The target is an XRE family transcriptional regulator from Bacillales, and the sequence used here may be just one domain of it.

Target sequence: MRKIRNNLKSLLESKGWEQKKLSEVTGIREATISDMCRNINKMYSRQVLEKIADALEIDDINKIIEIENG

The site is largely helical. It takes in S10, L11, E13, S14, K15, K21, V25, D54, A55 and K63 in helices, N7, G16, W17, E57 and D59 in loops, and E66 in a strand. The binder is an antibody Fv.

Starting design: VH: EVKLEESGGGLVQPGRSMKLSCVASGFKVSSRAANWVRQSPEKGLEWIAQIGRLLLKYETYYSDSVKGRFTISRDDSKSSVYLQMKNLRSEDMGIYYCTWRQNFYLNWGQGTSVTVSS VL: DVVMTQTPLSLPVSLGDQASISCRSSQSFSGSYASLSLHWYLQKPGQSPKLLIHRVSNRASGVPDRFSGSGSGTDFTLKISRVEAEDLGVYFCSQIHSDRYTFGGGTKLELK

Predicted complex (target, then binder):
């Protein structure tokens, strides 16, 4: 079964940002960012993904969320 | 067509200054971070400086080897990034590349050569 | 700081040979981090580096399928199944951590 996961924890490590920094830049609540870093969200809002992509200068959505093949 | 074109290199005496320029075309420069990377036979490829975009208030970062001597800057209205190099040393000799970040990897310009010789 | 170690430094081949280039990172990161941050560049003679493989194993546009990348953790490999003349040059691996780029020392692929 294909599963969706996000790479936000790794993206922040590559950027050298703490979760609080991403929250300050994007306006996304720290709790939402924490949940994403733990990959426990069941849903991703379009606006949250767009704000993250813009802040991290990502043009390829597969850097943020991707499908894992089992 | 995406194009990155460095200029301003040449021969310079130790202790003197030099300013490199990079002009980009074919994409929106203001939406990306820019870097300078240099290449020498002795040290290979070496990242030396980065400047973020306006969203990040043009934050700058430097390698320890150039910190305090080099200054990166950008002018988005001219689609340009610059590297001001002061107090040049023989260790600074090499080919300097303007690079633009895309998805955490680099797109490279053609390079401009810097020779430091007394 | 992350140190990238490439082996071999020079790789003499005949055309048609299989080639394998190793890149080792001094620090182990999560598998997702390795997949996002490990890239390979090829610098042909007289040219600037160009992206060859991104995210460990994904070929850049126009890169033939004789190139493949693999690895995880600290150990990564680039393979060329049949070397052609256009493949000659210097191969670099790179990694990013805390917005700092580090590069391997390069592997020169050259004819015997």
């Amino acid at each position: 079964m294909r599963k969706i996961r996000n790479n936000l924890k790794s993206l922040l490590e590559s950027k050298g940002w703490e979760q609080k920094k991403l929250s300050e830049v994007t306006g996304i609540r720290e709790a939402t960012i924490s949940d994403m870093c733990r990959n426990i969200n069941k849903m991703y809002s379009r606006q949250v993904l767009e704000k993250i992509a813009d802040a991290l200068e990502i043009d390829d959505i597969n850097k943020i969320i991707e499908i894992e093949n089992g | 067509e995406v194009k990155l074109e460095e200029s301003g290199g040449g021969l310079v005496q130790p202790g003197r200054s030099m300013k490199l320029s990079c002009v980009a075309s074919g994409f929106k420069v203001s939406s990306r971070a820019a870097n300078w990377v240099r290449q020498s036979p002795e040290k290979g490829l070496e990242w030396i400086a980065q400047i973020g975009r306006l969203l990040l208030k043009y934050e700058t970062y430097y390698s320890d080897s150039v910190k305090g001597r080099f200054t990166i800057s950008r002018d988005d209205s001219k689609s340009s990034v610059y590297l001001q190099m002061k107090n040049l040393r023989s260790e600074d000799m090499g080919i300097y590349y303007c690079t633009w970040r895309q998805n955490f990897y680099l797109n490279w310009g053609q390079g401009t050569s810097v020779t430091v010789s007394s | 700081d992350v140190v990238m170690t490439q082996t071999p430094l020079s790789l003499p081949v005949s055309l048609g040979d299989q080639a394998s280039i190793s890149c080792r990172s001094s620090q182990s990161f999560s598998g997702s981090y390795a997949s996002l941050s490990l890239h390979w560049y090829l610098q042909k003679p007289g040219q600037s580096p160009k992206l060859l493989i991104h995210r460990v194993s994904n070929r850049a546009s126009g890169v033939p399928d004789r190139f493949s990348g693999s690895g995880s953790g600290t150990d990564f490999t680039l393979k060329i199944s049949r070397v052609e003349a256009e493949d000659l040059g210097v191969y670099f691996c790179s990694q990013i951590h805390s917005d700092r780029y580090t590069f391997g020392g390069g592997t020169k692929l050259e004819l015997k």

Binder residues carry the prefix H: for the heavy chain or L: for the light chain, and residues without a prefix belong to the target. Numbering runs sequentially along each chain and follows no antibody scheme. Every structure and outcome described here is a computational prediction, and none has been measured. Each trial mutates the incumbent, the best design up to that point, and is compared with it. The first incumbent is the starting design, which cannot be placed on the target with confidence.

Trial 1 changes F to G at position H:104 in CDR-H3, and the mutation is predicted to be advantageous. There is no dependable earlier pose to compare with, and H:G104 makes no lasting contact with the target, so contacts do not explain the gain. Removing a bulky ring may give the loop room or flexibility to settle. This design becomes the incumbent.

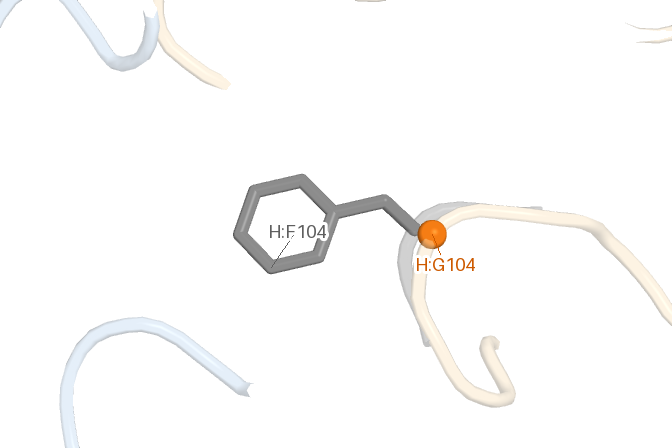
F to G at position H:104, with the old binder laid onto the new pose and no target residue near enough to draw; close-ups show the old side chain in gray, the new one in orange and target residues in blue. These views use one predicted model apiece and draw its polar contacts as dashes; the discussion ignores those that don't recur across predictions.

Trial 2 combines L to I at position H:55 in CDR-H2 with R to L at position H:101 in CDR-H3. The pair is predicted to be severely damaging and is dropped. In the incumbent, H:L55 rests against V25 and D54, while H:R101 lies along E57 and forms a salt bridge with it, despite the like charge of K15 nearby. The mutant has no reliable pose. Leucine cannot replace the charge pairing, and isoleucine branches closer to the backbone, but the two effects cannot be separated.

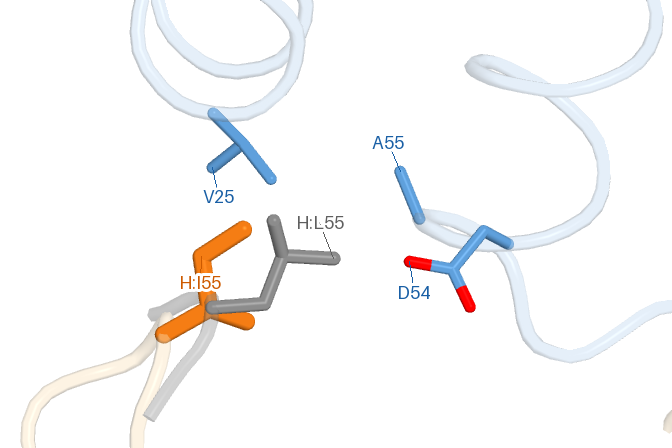
L to I at position H:55, shown with V25, D54 and A55.

Trial 3 makes L to V at position H:56 in CDR-H2 and D to E at position L:99 in CDR-L3, which together are predicted to be strongly advantageous. H:L56 touches both W17 and V25, whereas the shorter valine keeps only W17. L:E99 preserves the aspartate's salt bridge to K15 and hydrogen bond to W17, and also lies against K15, plausibly thanks to its extra methylene. Nearby, L:H97 comes to rest on S14, and the backbone hydrogen bond of L:S98 moves from K15 to S14. H:R101 loses its close packing with E57. This trial alone cannot divide the credit, and both mutations enter the incumbent.

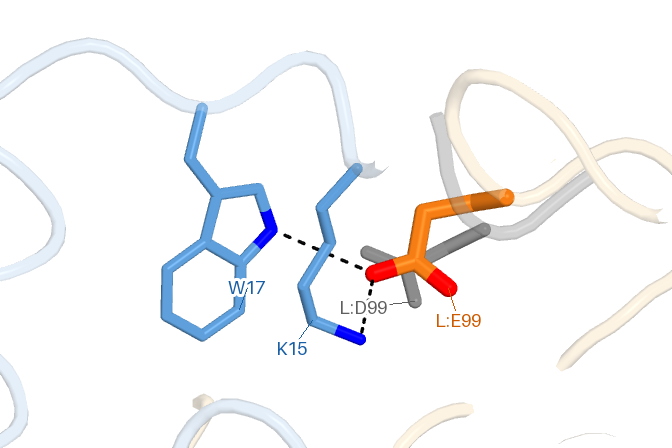
D to E at position L:99, shown with K15 and W17.

In trial 4, H to Y at position L:97 in CDR-L3 is predicted to be tolerated. The histidine sits against S14 and hydrogen bonds to its backbone. Tyrosine keeps the packing without the bond, which suggests that the bond adds little. With no clear gain, the incumbent stays.

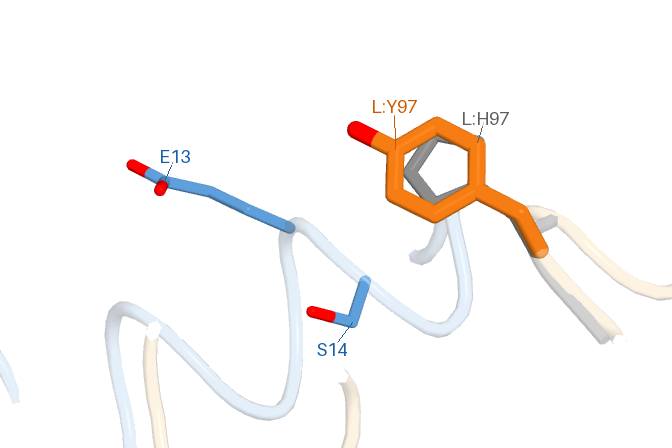
H to Y at position L:97, shown with E13 and S14.

Trial 5 tries L to M at position H:55 in CDR-H2, and this is predicted to be tolerated, ranking about level with the incumbent. Leucine at this stage contacts V25, and the longer, flexible methionine reaches D54 and A55 as well. Either aliphatic side chain seems to suit the patch, but the wider reach brings no evident benefit, so leucine is kept.

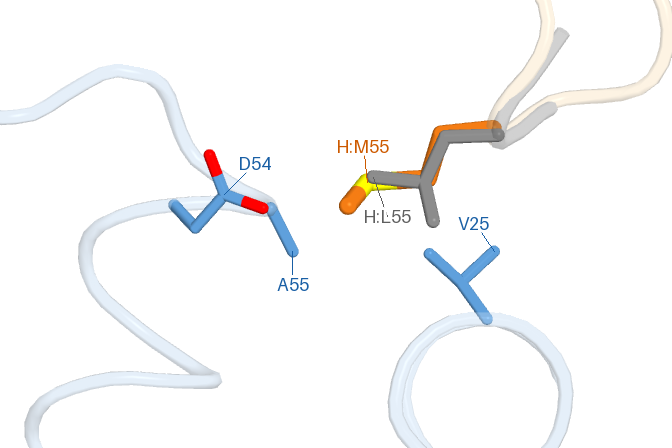
L to M at position H:55, shown with V25, D54 and A55.

Trial 6 pairs S to N at position L:30 in CDR-L1 with E to I at position L:99 in CDR-L3. The result is predicted to be very damaging. L:S30 only grazes S10 and E13, while L:E99 holds K15 through packing and a salt bridge and hydrogen bonds to W17. After the mutations, the binder's placement is uncertain. Isoleucine can make neither polar interaction, so it is the likelier cause, although the asparagine may contribute. Neither is retained.

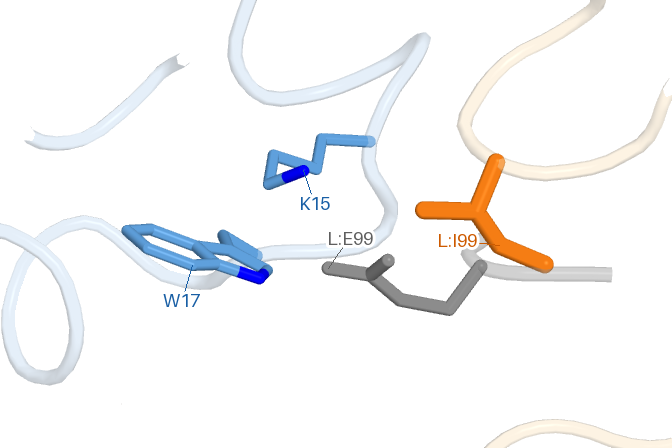
E to I at position L:99, shown with K15 and W17.

Trial 7 changes Y to L at position L:33 and S to V at position L:37, both in CDR-L1, along with S to Q at position L:98 in CDR-L3. The set is predicted to be advantageous. L:Y33 hydrogen bonds to N7 and leans on N7 and S10, whereas leucine settles on S10 and L11, gaining a hydrophobic partner. L:S37 has no consistent contact, and valine just brushes S14. L:Q98 keeps the backbone hydrogen bond to S14, adds a hydrogen bond to the backbone of E13, and lies across K15 and G16.

In exchange, L:H97 no longer sits snugly on S14, and L:E99 loses its hydrogen bond to W17. A closer fit along this helix and the turn after it may outweigh those losses, though no single mutation can be credited. All three are carried forward.

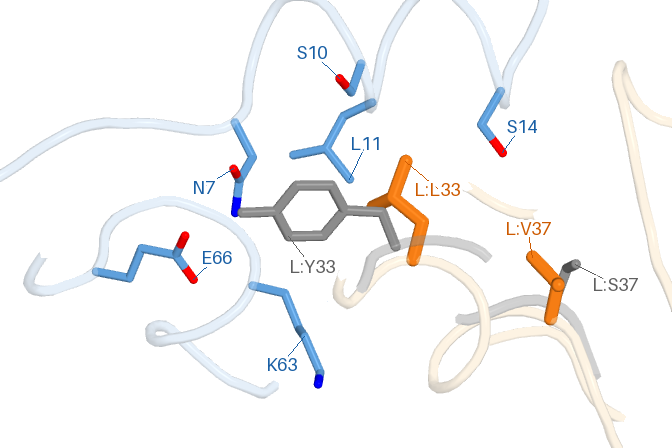
Y to L at position L:33 and S to V at position L:37, shown with N7, S10, L11, S14, K63 and E66.

Trial 8 makes two mutations in CDR-H1, K to D at position H:28 and A to S at position H:33, and is predicted to be highly damaging. Position H:28 has no persistent contact before or after. H:A33 has none either, but serine hydrogen bonds to E57 through both backbone and side chain. Around it, H:R32 pairs with D59, H:R53 pairs with E57, and the backbone of H:N103 bonds to K63. Meanwhile the hydrogen bonds from H:N103 to D59 and from L:S35 to K63 disappear, as does the contact of L:L33 with L11. The new polar contacts apparently fail to repay this rearrangement, and the incumbent stands.

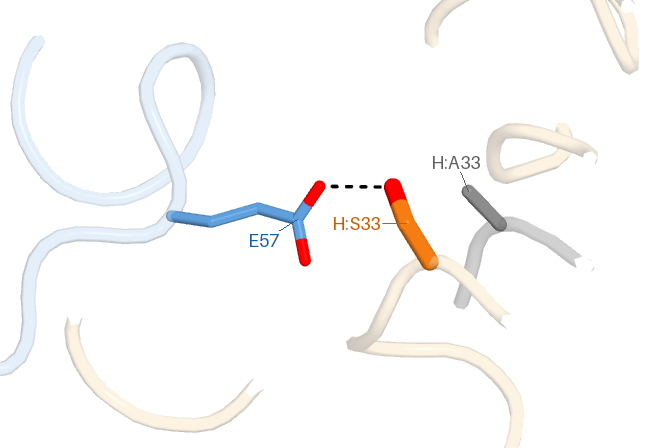
A to S at position H:33, shown with E57.

Trial 9 is the reversion E to D at position L:99 in CDR-L3, which is predicted to be damaging. Both acids lie against K15 and form a salt bridge with it, so the contacts alone do not account for the difference. The longer glutamate may reach the lysine with better geometry. It stays in place, and the result suggests that it supplies some of the gain in trial 3.

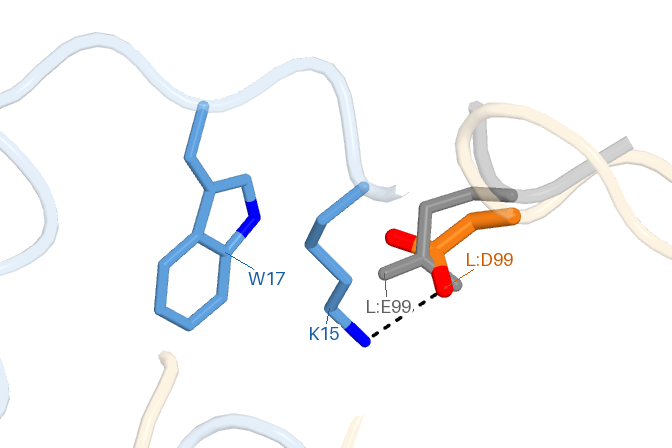
E to D at position L:99, shown with K15 and W17.

Trial 10 brings together R to I at position H:53 in CDR-H2, L to I at position L:36 in CDR-L1, and R to E at position L:55 in CDR-L2. This combination is predicted to be severely damaging and is discarded. H:R53 forms a salt bridge with D54, hydrogen bonds to the backbone of D54 and A55, and rests on E57; isoleucine keeps only the E57 contact. The side chain at L:36 shifts from K63 to L11, and the charge reversal at L:55 trades a salt bridge with D59 for one with K63.

H:R32 picks up D59, the H:A33 backbone bonds to E57 and H:L55 reaches D54, but H:N103, L:L33 and L:S35 lose the same interactions as in trial 8. Taking two arginines away from an acidic stretch is a plausible cause, though none of the mutations is tested alone.

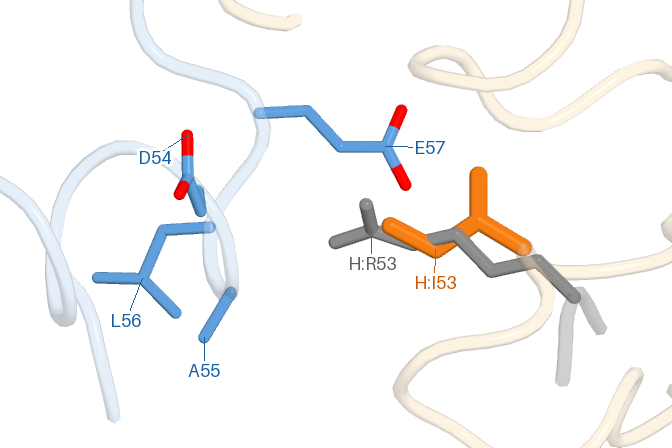
R to I at position H:53, shown with D54, A55, L56 and E57.

In trial 11, L to F at position H:55 in CDR-H2 is predicted to be damaging. Phenylalanine covers V25 and A55 just as leucine now does, but the neighboring H:R53 switches its salt bridge from D54 to E57. A rigid ring may crowd a spot to which leucine and methionine can adapt. Leucine remains.

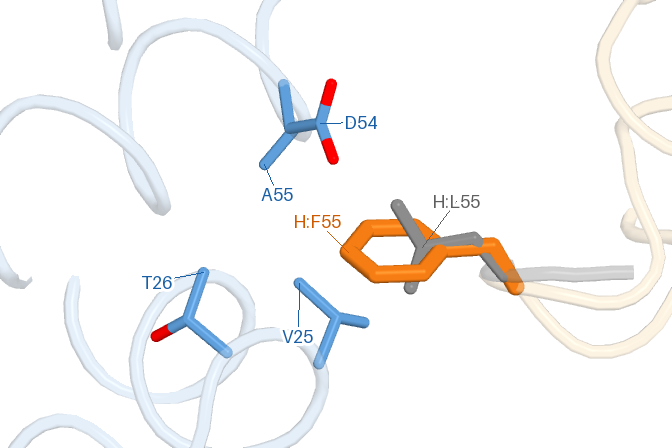
L to F at position H:55, shown with V25, T26, D54 and A55.

Trial 12 combines A to S at position H:33 in CDR-H1, L to M at position H:55 in CDR-H2, and E to D at position L:99 in CDR-L3. Together they are predicted to be damaging. Serine again hydrogen bonds to E57, methionine adds D54 to leucine's contacts with V25 and A55, and aspartate keeps the interactions with K15. H:R32 pairs with D59, H:R53 leaves D54 for E57, and H:R101 presses closer to E57, while H:N103 and L:S35 lose their hydrogen bonds to D59 and K63. The aspartate, unfavorable alone, could account for some or all of the decline. The incumbent is unchanged.

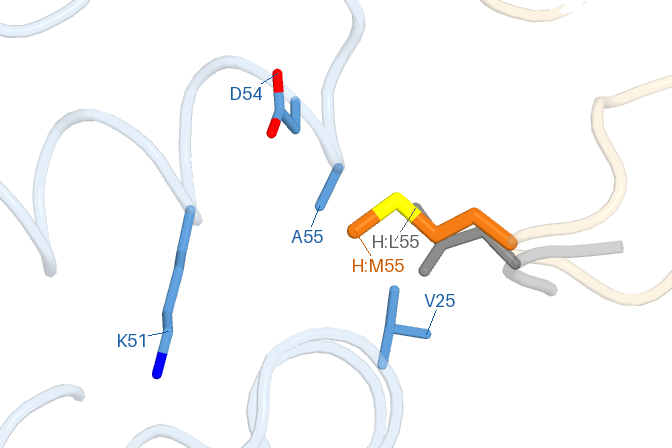
L to M at position H:55, shown with V25, K51, D54 and A55.

Trial 13 introduces L to Y at position H:55 in CDR-H2, with S to G at position L:32 and L to N at position L:36 in CDR-L1. The outcome is predicted to be heavily damaging, and none is kept. Tyrosine hydrogen bonds to the backbone of K51 and lies on D54 and A55, leaving V25, which H:V56 now touches. As with phenylalanine, H:R53 loses its salt bridge to D54.

In the light chain, glycine gives up the serine's faint contacts with N7, K63 and E66, and asparagine loses the leucine's hold on K63. L:S35 also releases K63, and L:R55 parts from D59 and ends up near the like charge of K63. Both regions are disturbed, so the loss cannot be assigned to one mutation.

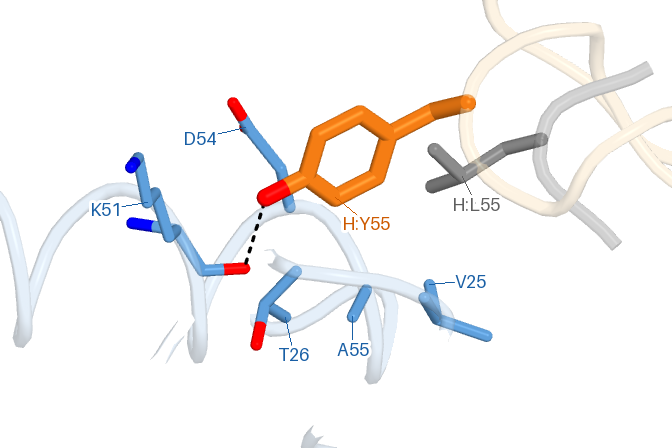
L to Y at position H:55, shown with V25, T26, K51, D54 and A55.

Trial 14 tests A to S at position H:33 in CDR-H1 by itself, and it is predicted to be damaging. Where alanine makes no stable contact, serine again bonds to E57. H:R32 gains D59, H:R53 gains a salt bridge to E57, and H:L55 reaches D54. However, H:R101 loses its salt bridge to E57, H:N103 its hydrogen bond to D59, and L:L33 its contact with L11. The hydroxyl seems to reorganize a network that already serves well, so alanine stays. The larger drop in trial 8 suggests an added cost from H:D28, which direct contacts do not explain.

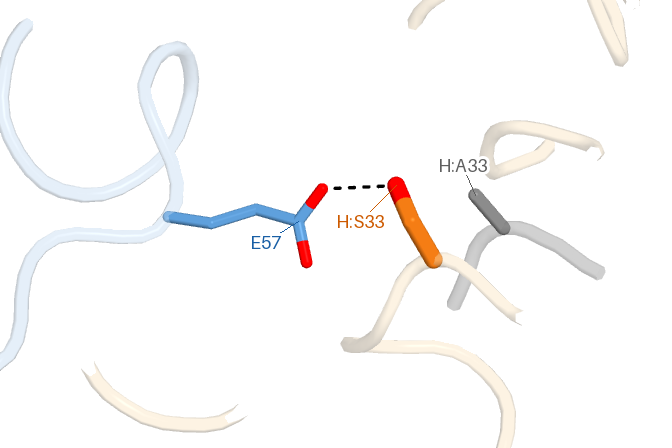
A to S at position H:33, shown with E57.

For trial 15, H to F at position L:97 in CDR-L3 is predicted to be tolerated. The histidine now only skims E13 and S14, and phenylalanine sits more fully against S14 without a clear benefit. As with tyrosine, the choice of ring appears to matter little, and histidine is retained.

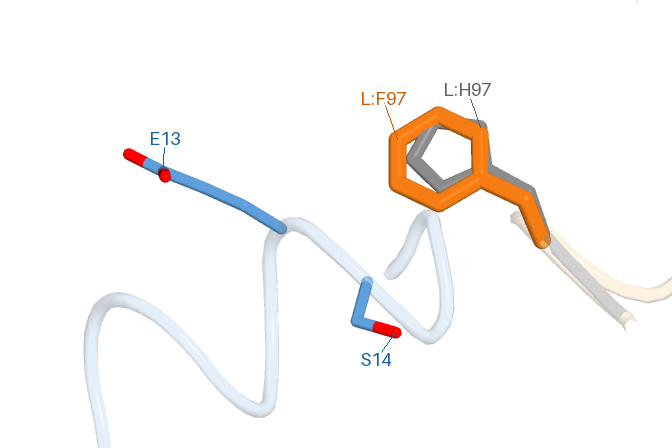
H to F at position L:97, shown with E13 and S14.

Trial 16 changes R to P at position H:101 in CDR-H3, a mutation predicted to be severely damaging. Proline removes the like-charge encounter with K15, but it also removes the salt bridge to E57, which it scarcely reaches. H:R53 and the H:A33 backbone engage E57, and H:R32 pairs with D59. H:N103 and L:R55 lose their polar links to D59, and L:S35 loses its bond to K63. The missing charge may be responsible, as may proline's constraint on the loop backbone. Arginine is kept.

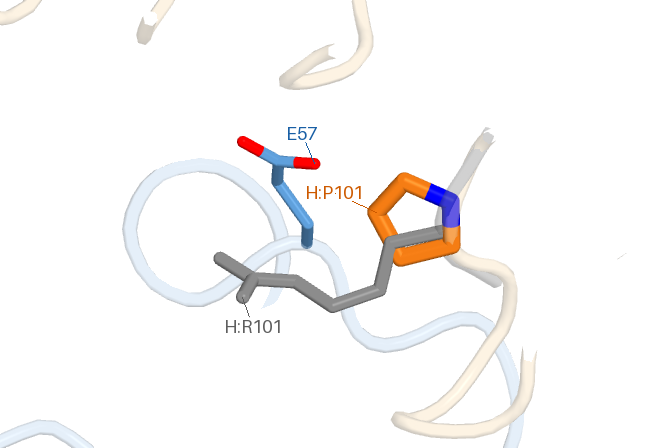
R to P at position H:101, shown with E57, with the old binder laid onto the new pose.

The best design overall is the incumbent from trial 7. It differs from the start at H:G104, H:V56, L:L33, L:V37, L:Q98 and L:E99. It is predicted to be far better than the starting design, and its modelled interface is moderately confident.

Final design: VH: EVKLEESGGGLVQPGRSMKLSCVASGFKVSSRAANWVRQSPEKGLEWIAQIGRLLVKYETYYSDSVKGRFTISRDDSKSSVYLQMKNLRSEDMGIYYCTWRQNGYLNWGQGTSVTVSS VL: DVVMTQTPLSLPVSLGDQASISCRSSQSFSGSLASLVLHWYLQKPGQSPKLLIHRVSNRASGVPDRFSGSGSGTDFTLKISRVEAEDLGVYFCSQIHQERYTFGGGTKLELK

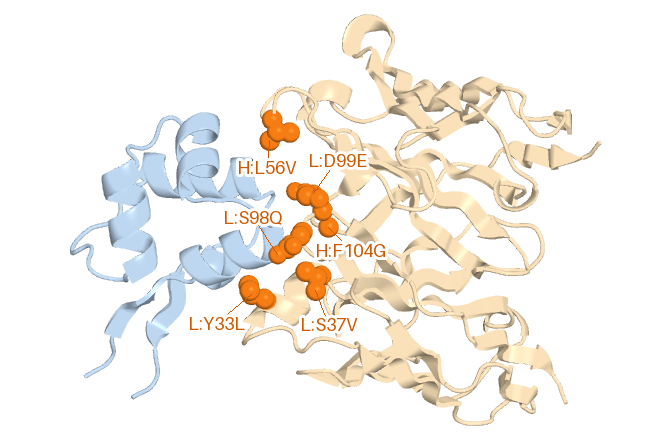
The whole final complex, with the target in pale blue, the binder in pale orange and the side chains that differ from the start as orange spheres.

The predictions favor a binder that meets the acidic stretch of D54, E57 and D59 with positive charge. H:R53 pairs with D54 and bonds to the backbone of D54 and A55, H:R101 pairs with E57, and L:R55 pairs with D59, supported by a hydrogen bond from H:N103. Opposite the target's lysines, they favor glutamate over aspartate at L:99 for K15. H:E59 pairs with K21 in the same way, although that position is untested.

Between the charges, the favored design uses modest aliphatic side chains: leucine at H:55 on V25 and A55, where methionine also serves, valine at H:56 on W17, and leucine at L:33 on S10 and L11. L:Q98 follows the backbone from E13 to G16, and L:S35 and L:L36 hold K63. Support for several of these comes only from combined mutations or modelled contacts. Glycine is preferred to phenylalanine at H:104, while L:97 accepts histidine, tyrosine or phenylalanine.

The predictions argue against an aromatic ring at H:55, serine at H:33 and proline at H:101, and, less directly, against hydrophobic replacements for the charged residues at H:53, H:101 and L:99. They do not reward extra polar contacts for their own sake: new bonds to E57 and D59 repeatedly accompany worse designs when they come at the expense of the existing hold on D59, K63 or L11.